# Minibinder variants against subtilisin inhibitor 1

The target is subtilisin inhibitor 1 from Andropogoneae.

Target sequence: MIVAEPPPPVGNASPTGCGGSSPPAGKKSQWPEVLGWMATPAAQKIAHERPDVAVEVLPQGTRIEPDGFNTARVRVHIDNSGYVSQIPEIG

Starting binder: MKRIEFKINDEGIEVYFFAEFSKSPKKASFALLIRDGNEGRAVYFKKFETMVKYLKNESPRLLKILLEILENQ

Backbone model:
């Protein structure tokens, strides 16, 4: 069980630079590159790249009521150590 | 830089709200930490409008409480 209070989710650390080629036009809908990242940096990257979505961070195995496909939501599943355990995507 | 944080207790559910504002609105960010007993989740937003839309769908009551608290900041 994680007992310590999580750090504040508002970012104060700059992401380390990334200068690769831009992806094609269109809205990004999945983040395979954050697999295995710590939860907070992953969520911050997603929210920065898609400011129109809510980024939900959930422990793996959390019960999720079926509520249909949601284009304004990205779910980030994390393991017990707080690392991203599935590729986050819109839905 | 301005930071706002507070906690809401509602029917056994704890919700922590965090916001960080800067002189540039583009650097604002928002988060909700929602705990219901031993289960919890965090929800991150870049824009305030995105958080409002999320809460309208998830809990209009929580949205009302949160907005009232923010009015008193």
């Amino acid at each position: 069980m994680i007992v310590a209070e999580p750090p504040p989710p508002v970012g104060n650390a700059s992401p380390t630079g990334c200068g690769g080629s831009s992806p094609p036009a269109g809205k990004k809908s999945q983040w395979p590159e954050v697999l295995g990242w710590m939860a907070t940096p992953a969520a911050q990257k997603i929210a920065h790249e898609r400011p129109d979505v809510a980024v939900e961070v959930l422990p793996q195995g959390t019960r999720i009521e079926p509520d249909g496909f949601n284009t304004a939501r990205v779910r980030v599943h994390i393991d017990n150590s707080g690392y991203v355990s599935q590729i986050p995507e819109i839905g | 830089m301005k930071r706002i944080e507070f906690k809401i207790n509602d029917e056994g559910i704890e919700v922590y709200f965090f916001a960080e504002f800067s002189k540039s609105p583009k650097k604002a960010s928002f988060a909700l930490l929602i705990r219901d007993g031993n289960e919890g989740r965090a929800v991150y937003f870049k824009k305030f409008e995105t958080m409002v839309k999320y809460l309208k769908n998830e809990s209009p009551r929580l949205l009302k409480i949160l907005l009232e608290i923010l009015e008193n900041q």

All structures here are computed, so every effect on binding is a prediction rather than a measurement.

1. Introducing A42Y/V43Q/K47F into the starting binder is predicted to lower binding sharply. Originally, A42 forms a backbone hydrogen bond with target V57, V43 rests against target E56, and K47 meets target P51. The variant cannot be placed reliably. Bulkier side chains may disrupt the pairing of binder strand 4 with the target, but no single change can be blamed.

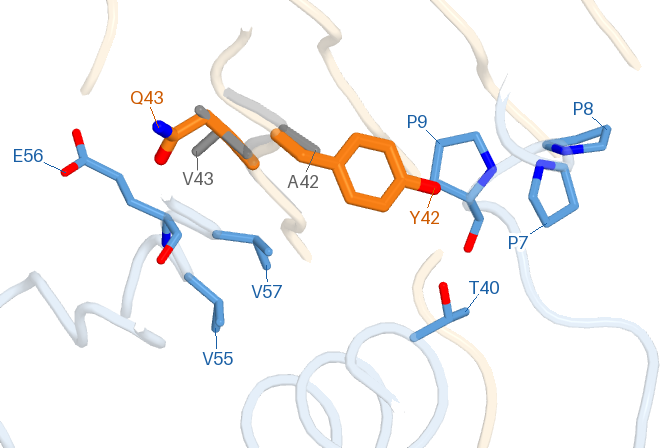
A42Y/V43Q overlaid on the earlier pose near target V55, E56 and V57, with old side chains gray, new ones orange and target residues blue. Throughout, dashed lines are the polar contacts of just the one model drawn; only those that persist from model to model count as bonds in the text.

2. The modeled effect of R3E/S29K/S59N on binding is neutral. Binder positions 3 and 59 have no stable contact before or after, and position 29 loses only a faint touch on target V10 and G11. The binder shifts, and its A28 gains a backbone hydrogen bond to target Q44 without evident benefit. The starting design remains the incumbent.

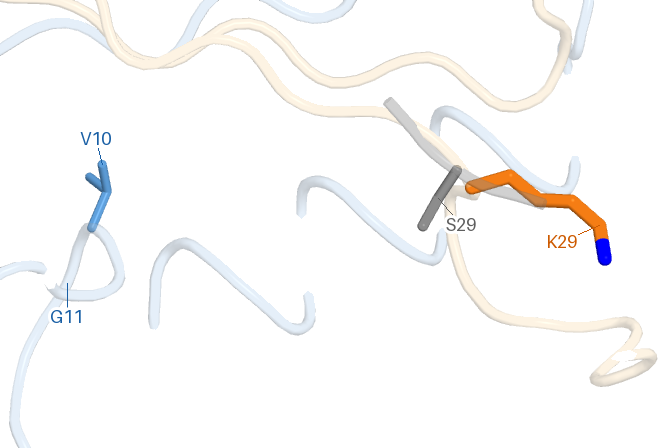
S29K with target V10 and G11.

3. With F45Y, predicted binding is severely compromised. Both rings pack against target A54 from strand 4, but the binder moves and its K46 loses contact with target A47. Since tyrosine adds only a hydroxyl, this site may lack room or a hydrogen-bond partner for it.

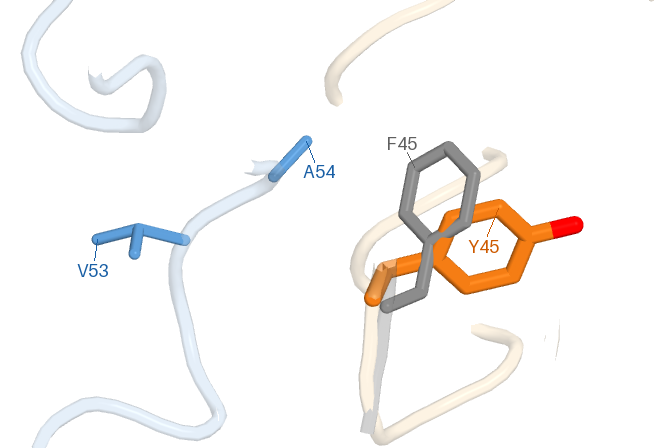
F45Y with target V53 and A54.

4. Modeling suggests that the binder loses affinity upon S29L/Y44V/Y54M. On strand 4, V44 keeps the backbone bond to target V55 and the contact with target A43, but no longer reaches target V57. On helix 1, M54 gives up tyrosine's packing and hydrogen bond with target E56 and only grazes target A54. L29 brushes target Q44. Losing either aromatic ring could explain the decline.

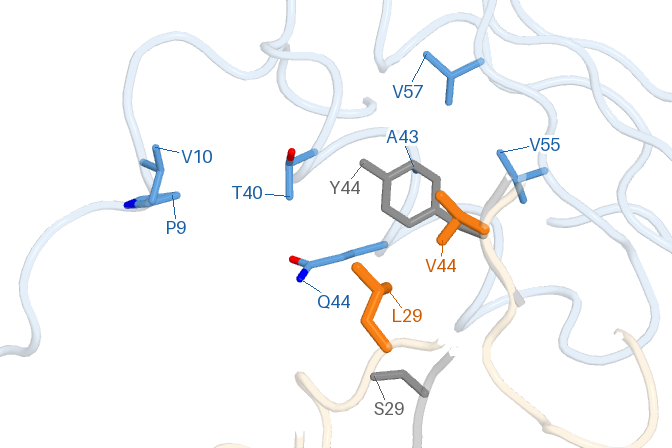
Y44V and S29L with target A43, Q44, V55 and V57.

5. Predicted binding after A19G/E20N/R41W is far worse than the incumbent's. R41, on strand 4, forms a salt bridge with target E56 and lies against target L58, whereas W41 meets target T40 and Q44 in a different binding arrangement. Neither G19 nor N20 holds a target contact. The lost charge pair is a plausible cause, though glycine may also weaken binder strand 2.

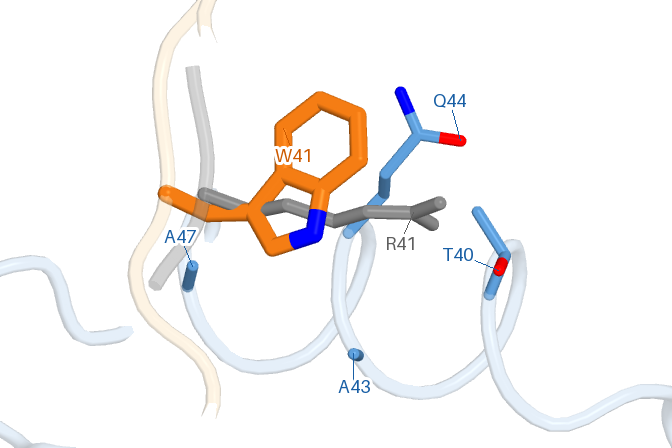
R41W near target T40 and Q44, with the old binder overlaid on the new pose.

6. Introducing L33I is expected to leave binding intact. L33, on strand 3, touches target P6, while the differently branched isoleucine finds no lasting partner. That contact near the target's N-terminus appears dispensable, and the incumbent stays.

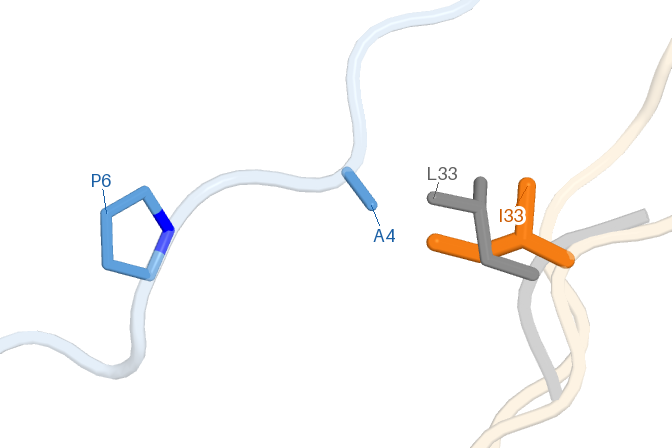
L33I with target A4 and P6.

7. The computed effect of S29Q is neutral, and it is not kept. The binder shifts, and the marginal contact of this strand 3 position with target V10 and G11 disappears. As with lysine in variant 2, there seems to be little to lose here.

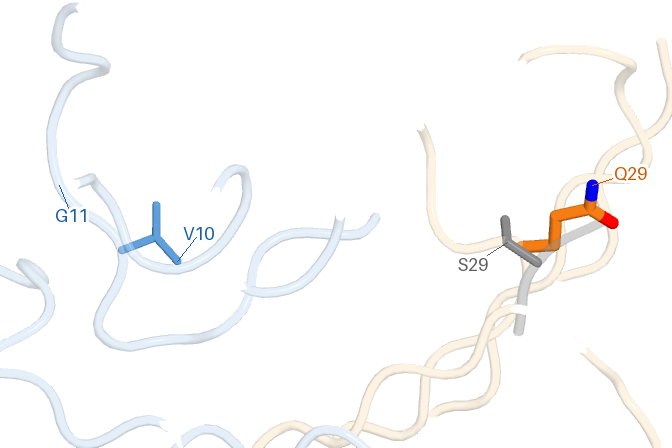
S29Q with target V10 and G11.

8. With F18L/F45I/T50F, modeled binding is badly compromised. L18, on strand 2, loses phenylalanine's contacts with target P8 and P9, while I45 still meets target A54. On helix 1, F50 lies against target P51 and D52, but loses target V53 and cannot supply threonine's hydrogen bond to the P51 backbone. Any of the three changes may contribute.

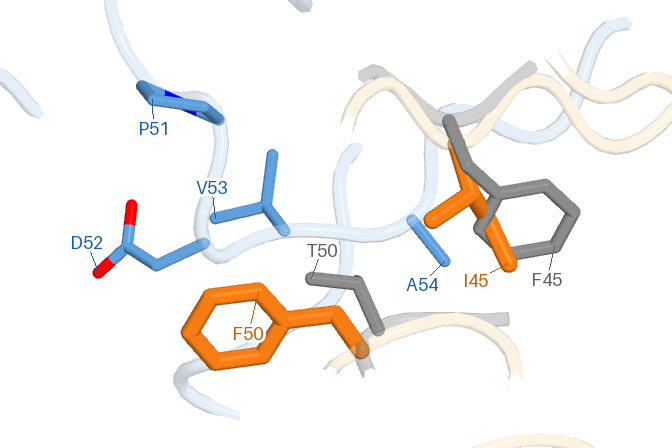
T50F and F45I with target P51, D52, V53 and A54.

9. Modeling suggests that the binder gains affinity upon K47S. The loop lysine rests against target P51, which the serine hardly reaches. The binder repositions, and its E58 gains a salt bridge with target R73, although its R41 approaches the similarly charged target R75. A shorter side chain may let the binder settle more favorably. This variant becomes the incumbent.

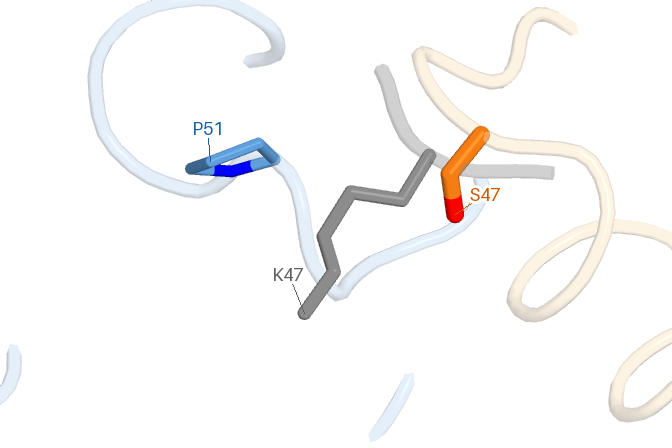
K47S with target P51.

10. Predicted binding after K26Y is worse than that of the new incumbent. This loop lysine has no stable target contact, whereas tyrosine lies against target H48. The added contact does not explain the decline.

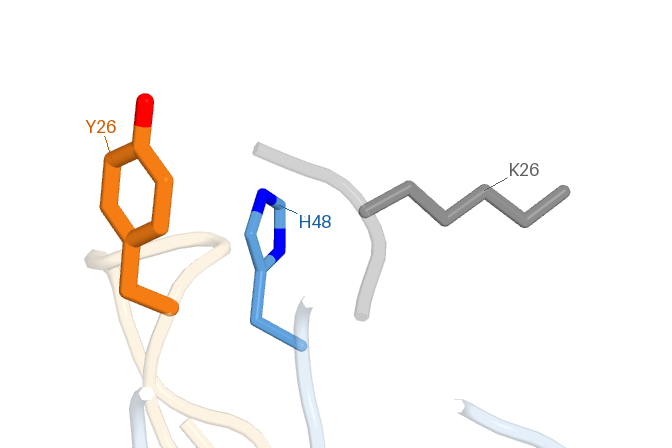
K26Y near target H48, with the old binder overlaid on the new pose.

11. Introducing K2Y is predicted to leave binding intact. Neither side chain engages the target from this strand 1 position, and the incumbent is unchanged.

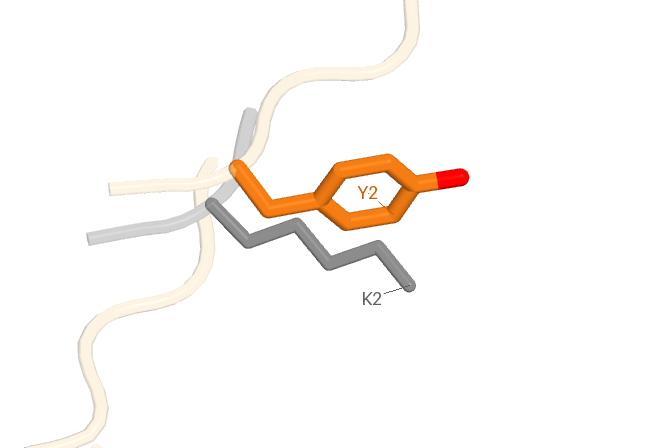
K2Y, with no target residue near enough to draw.

12. The modeled effect of K46M is neutral. Methionine preserves this loop position's contacts with target A47 and P51 and adds target V10. This suggests that lysine serves here through its hydrocarbon stem more than its charge. The change is not carried forward.

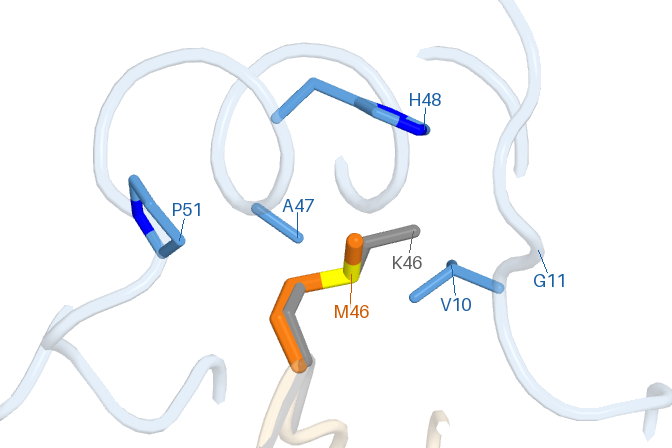
K46M with target V10, A47 and P51.

13. With F30S, binding is expected to be severely compromised. F30, on strand 3, only skims target P9, and serine holds no contact. Elsewhere, binder Y54 stops packing against target E56, and binder E58 is no longer near that like charge. The ring may support the binder's own fold and so help position helix 1.

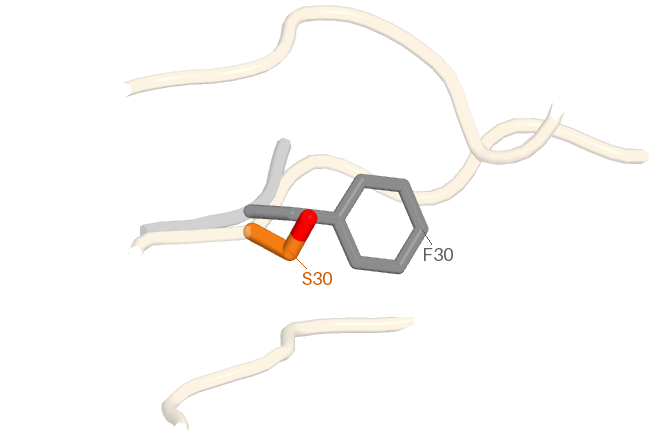
F30S, with no target residue near enough to draw.

14. Modeling suggests that the binder gains affinity upon K2Y/Y44F/N57R. In a shifted pose, F44 loses tyrosine's contact with target P7 but keeps target A43 and V57 and the backbone bond to target V55. On helix 1, N57 only brushes target N70. The longer R57 packs against it and hydrogen-bonds to the backbone of target D67, despite the nearby positive charge of target R73. Y2 makes no stable contact and is neutral alone, so the gain probably involves Y44F, N57R or both. All three changes join K47S in the incumbent.

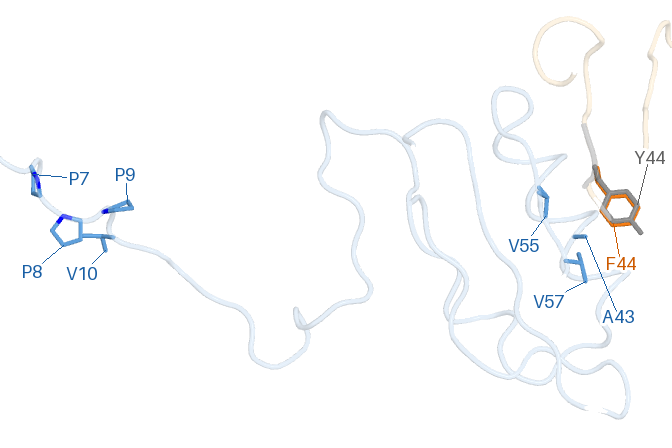
Y44F with target P7, A43, V55 and V57.

15. Computed binding after K26Y/V43I/E71A is worse than the incumbent's. I43 meets target E56 just as valine does, and binder positions 26 and 71 have no stable contact before or after. Binder T50 gains target D52 and two like-charge approaches disappear, but binder E58 loses its salt bridge with target R73. That loss may outweigh the gains.

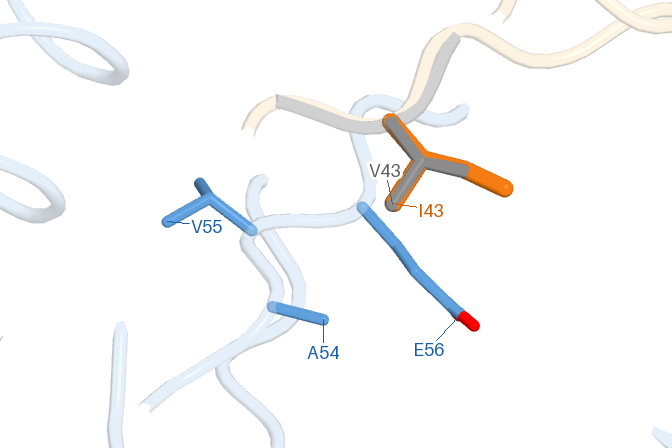
V43I near target A54, V55 and E56, with the old binder overlaid on the new pose.

16. Introducing K26Y/K53R/I69A is predicted to lower binding. R53, on helix 1, gains a glancing contact with target D52, while binder positions 26 and 69 remain unengaged. The binder shifts, its R57 no longer packs against target N70, and its E58 loses the bridge to target R73. K26Y is suspect because it is also unfavorable alone, though trimming I69 could loosen helix 2.

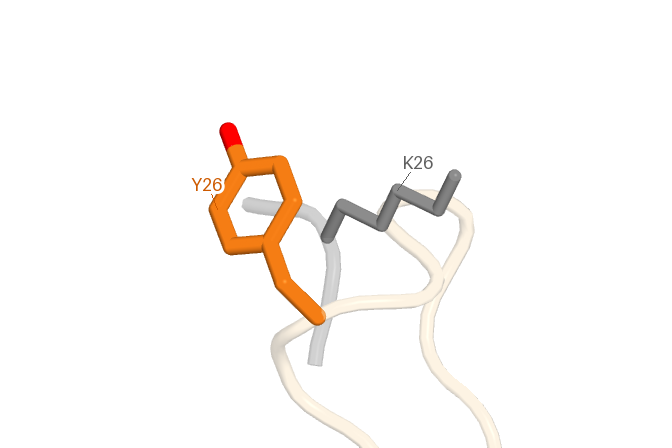
K26Y with the old binder overlaid on the new pose and no target residue near enough to draw.

The best design is variant 14, which carries K2Y/Y44F/K47S/N57R. Its interface is confidently modeled, and its predicted binding is far better than that of the starting design.

Final binder: MYRIEFKINDEGIEVYFFAEFSKSPKKASFALLIRDGNEGRAVFFKSFETMVKYLKRESPRLLKILLEILENQ

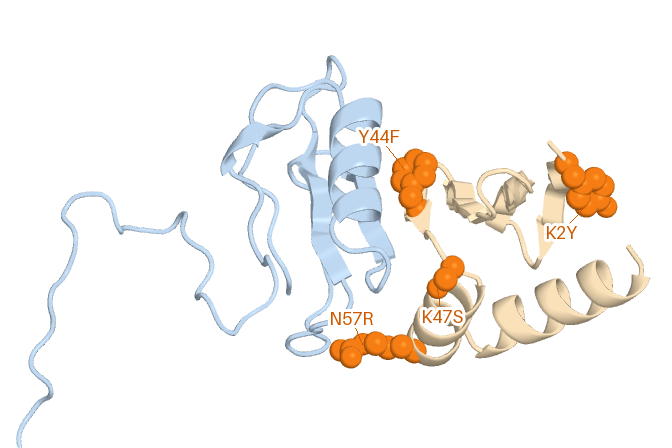
The final complex, with the target pale blue, the binder pale orange and side chains that differ from the start as orange spheres.

For this target, the predictions favor a binder strand that pairs with target V55 and V57 through the backbones of binder positions 44 and 42. Along that strand, they favor arginine at 41 opposite target E56, valine at 43, an aromatic ring at 44 spanning target A43 and V57, and phenylalanine at 45 against target A54. In the following binder loop, either lysine or methionine at 46 covers target A47 and P51, and a small serine suits 47.

On binder helix 1, the favored side chains make polar contacts: T50 with the backbone of target P51, Y54 with target E56, R57 with the backbone of target D67, and E58 with target R73. The preferences at binder positions 41, 43, 44, 50, 54 and 57 rest on combined changes, and that at 58 on contacts alone. The clearest changes to avoid are F45Y, F30S and K26Y, each predicted to weaken binding by itself, even though the last two replace residues that have little or no contact with the target.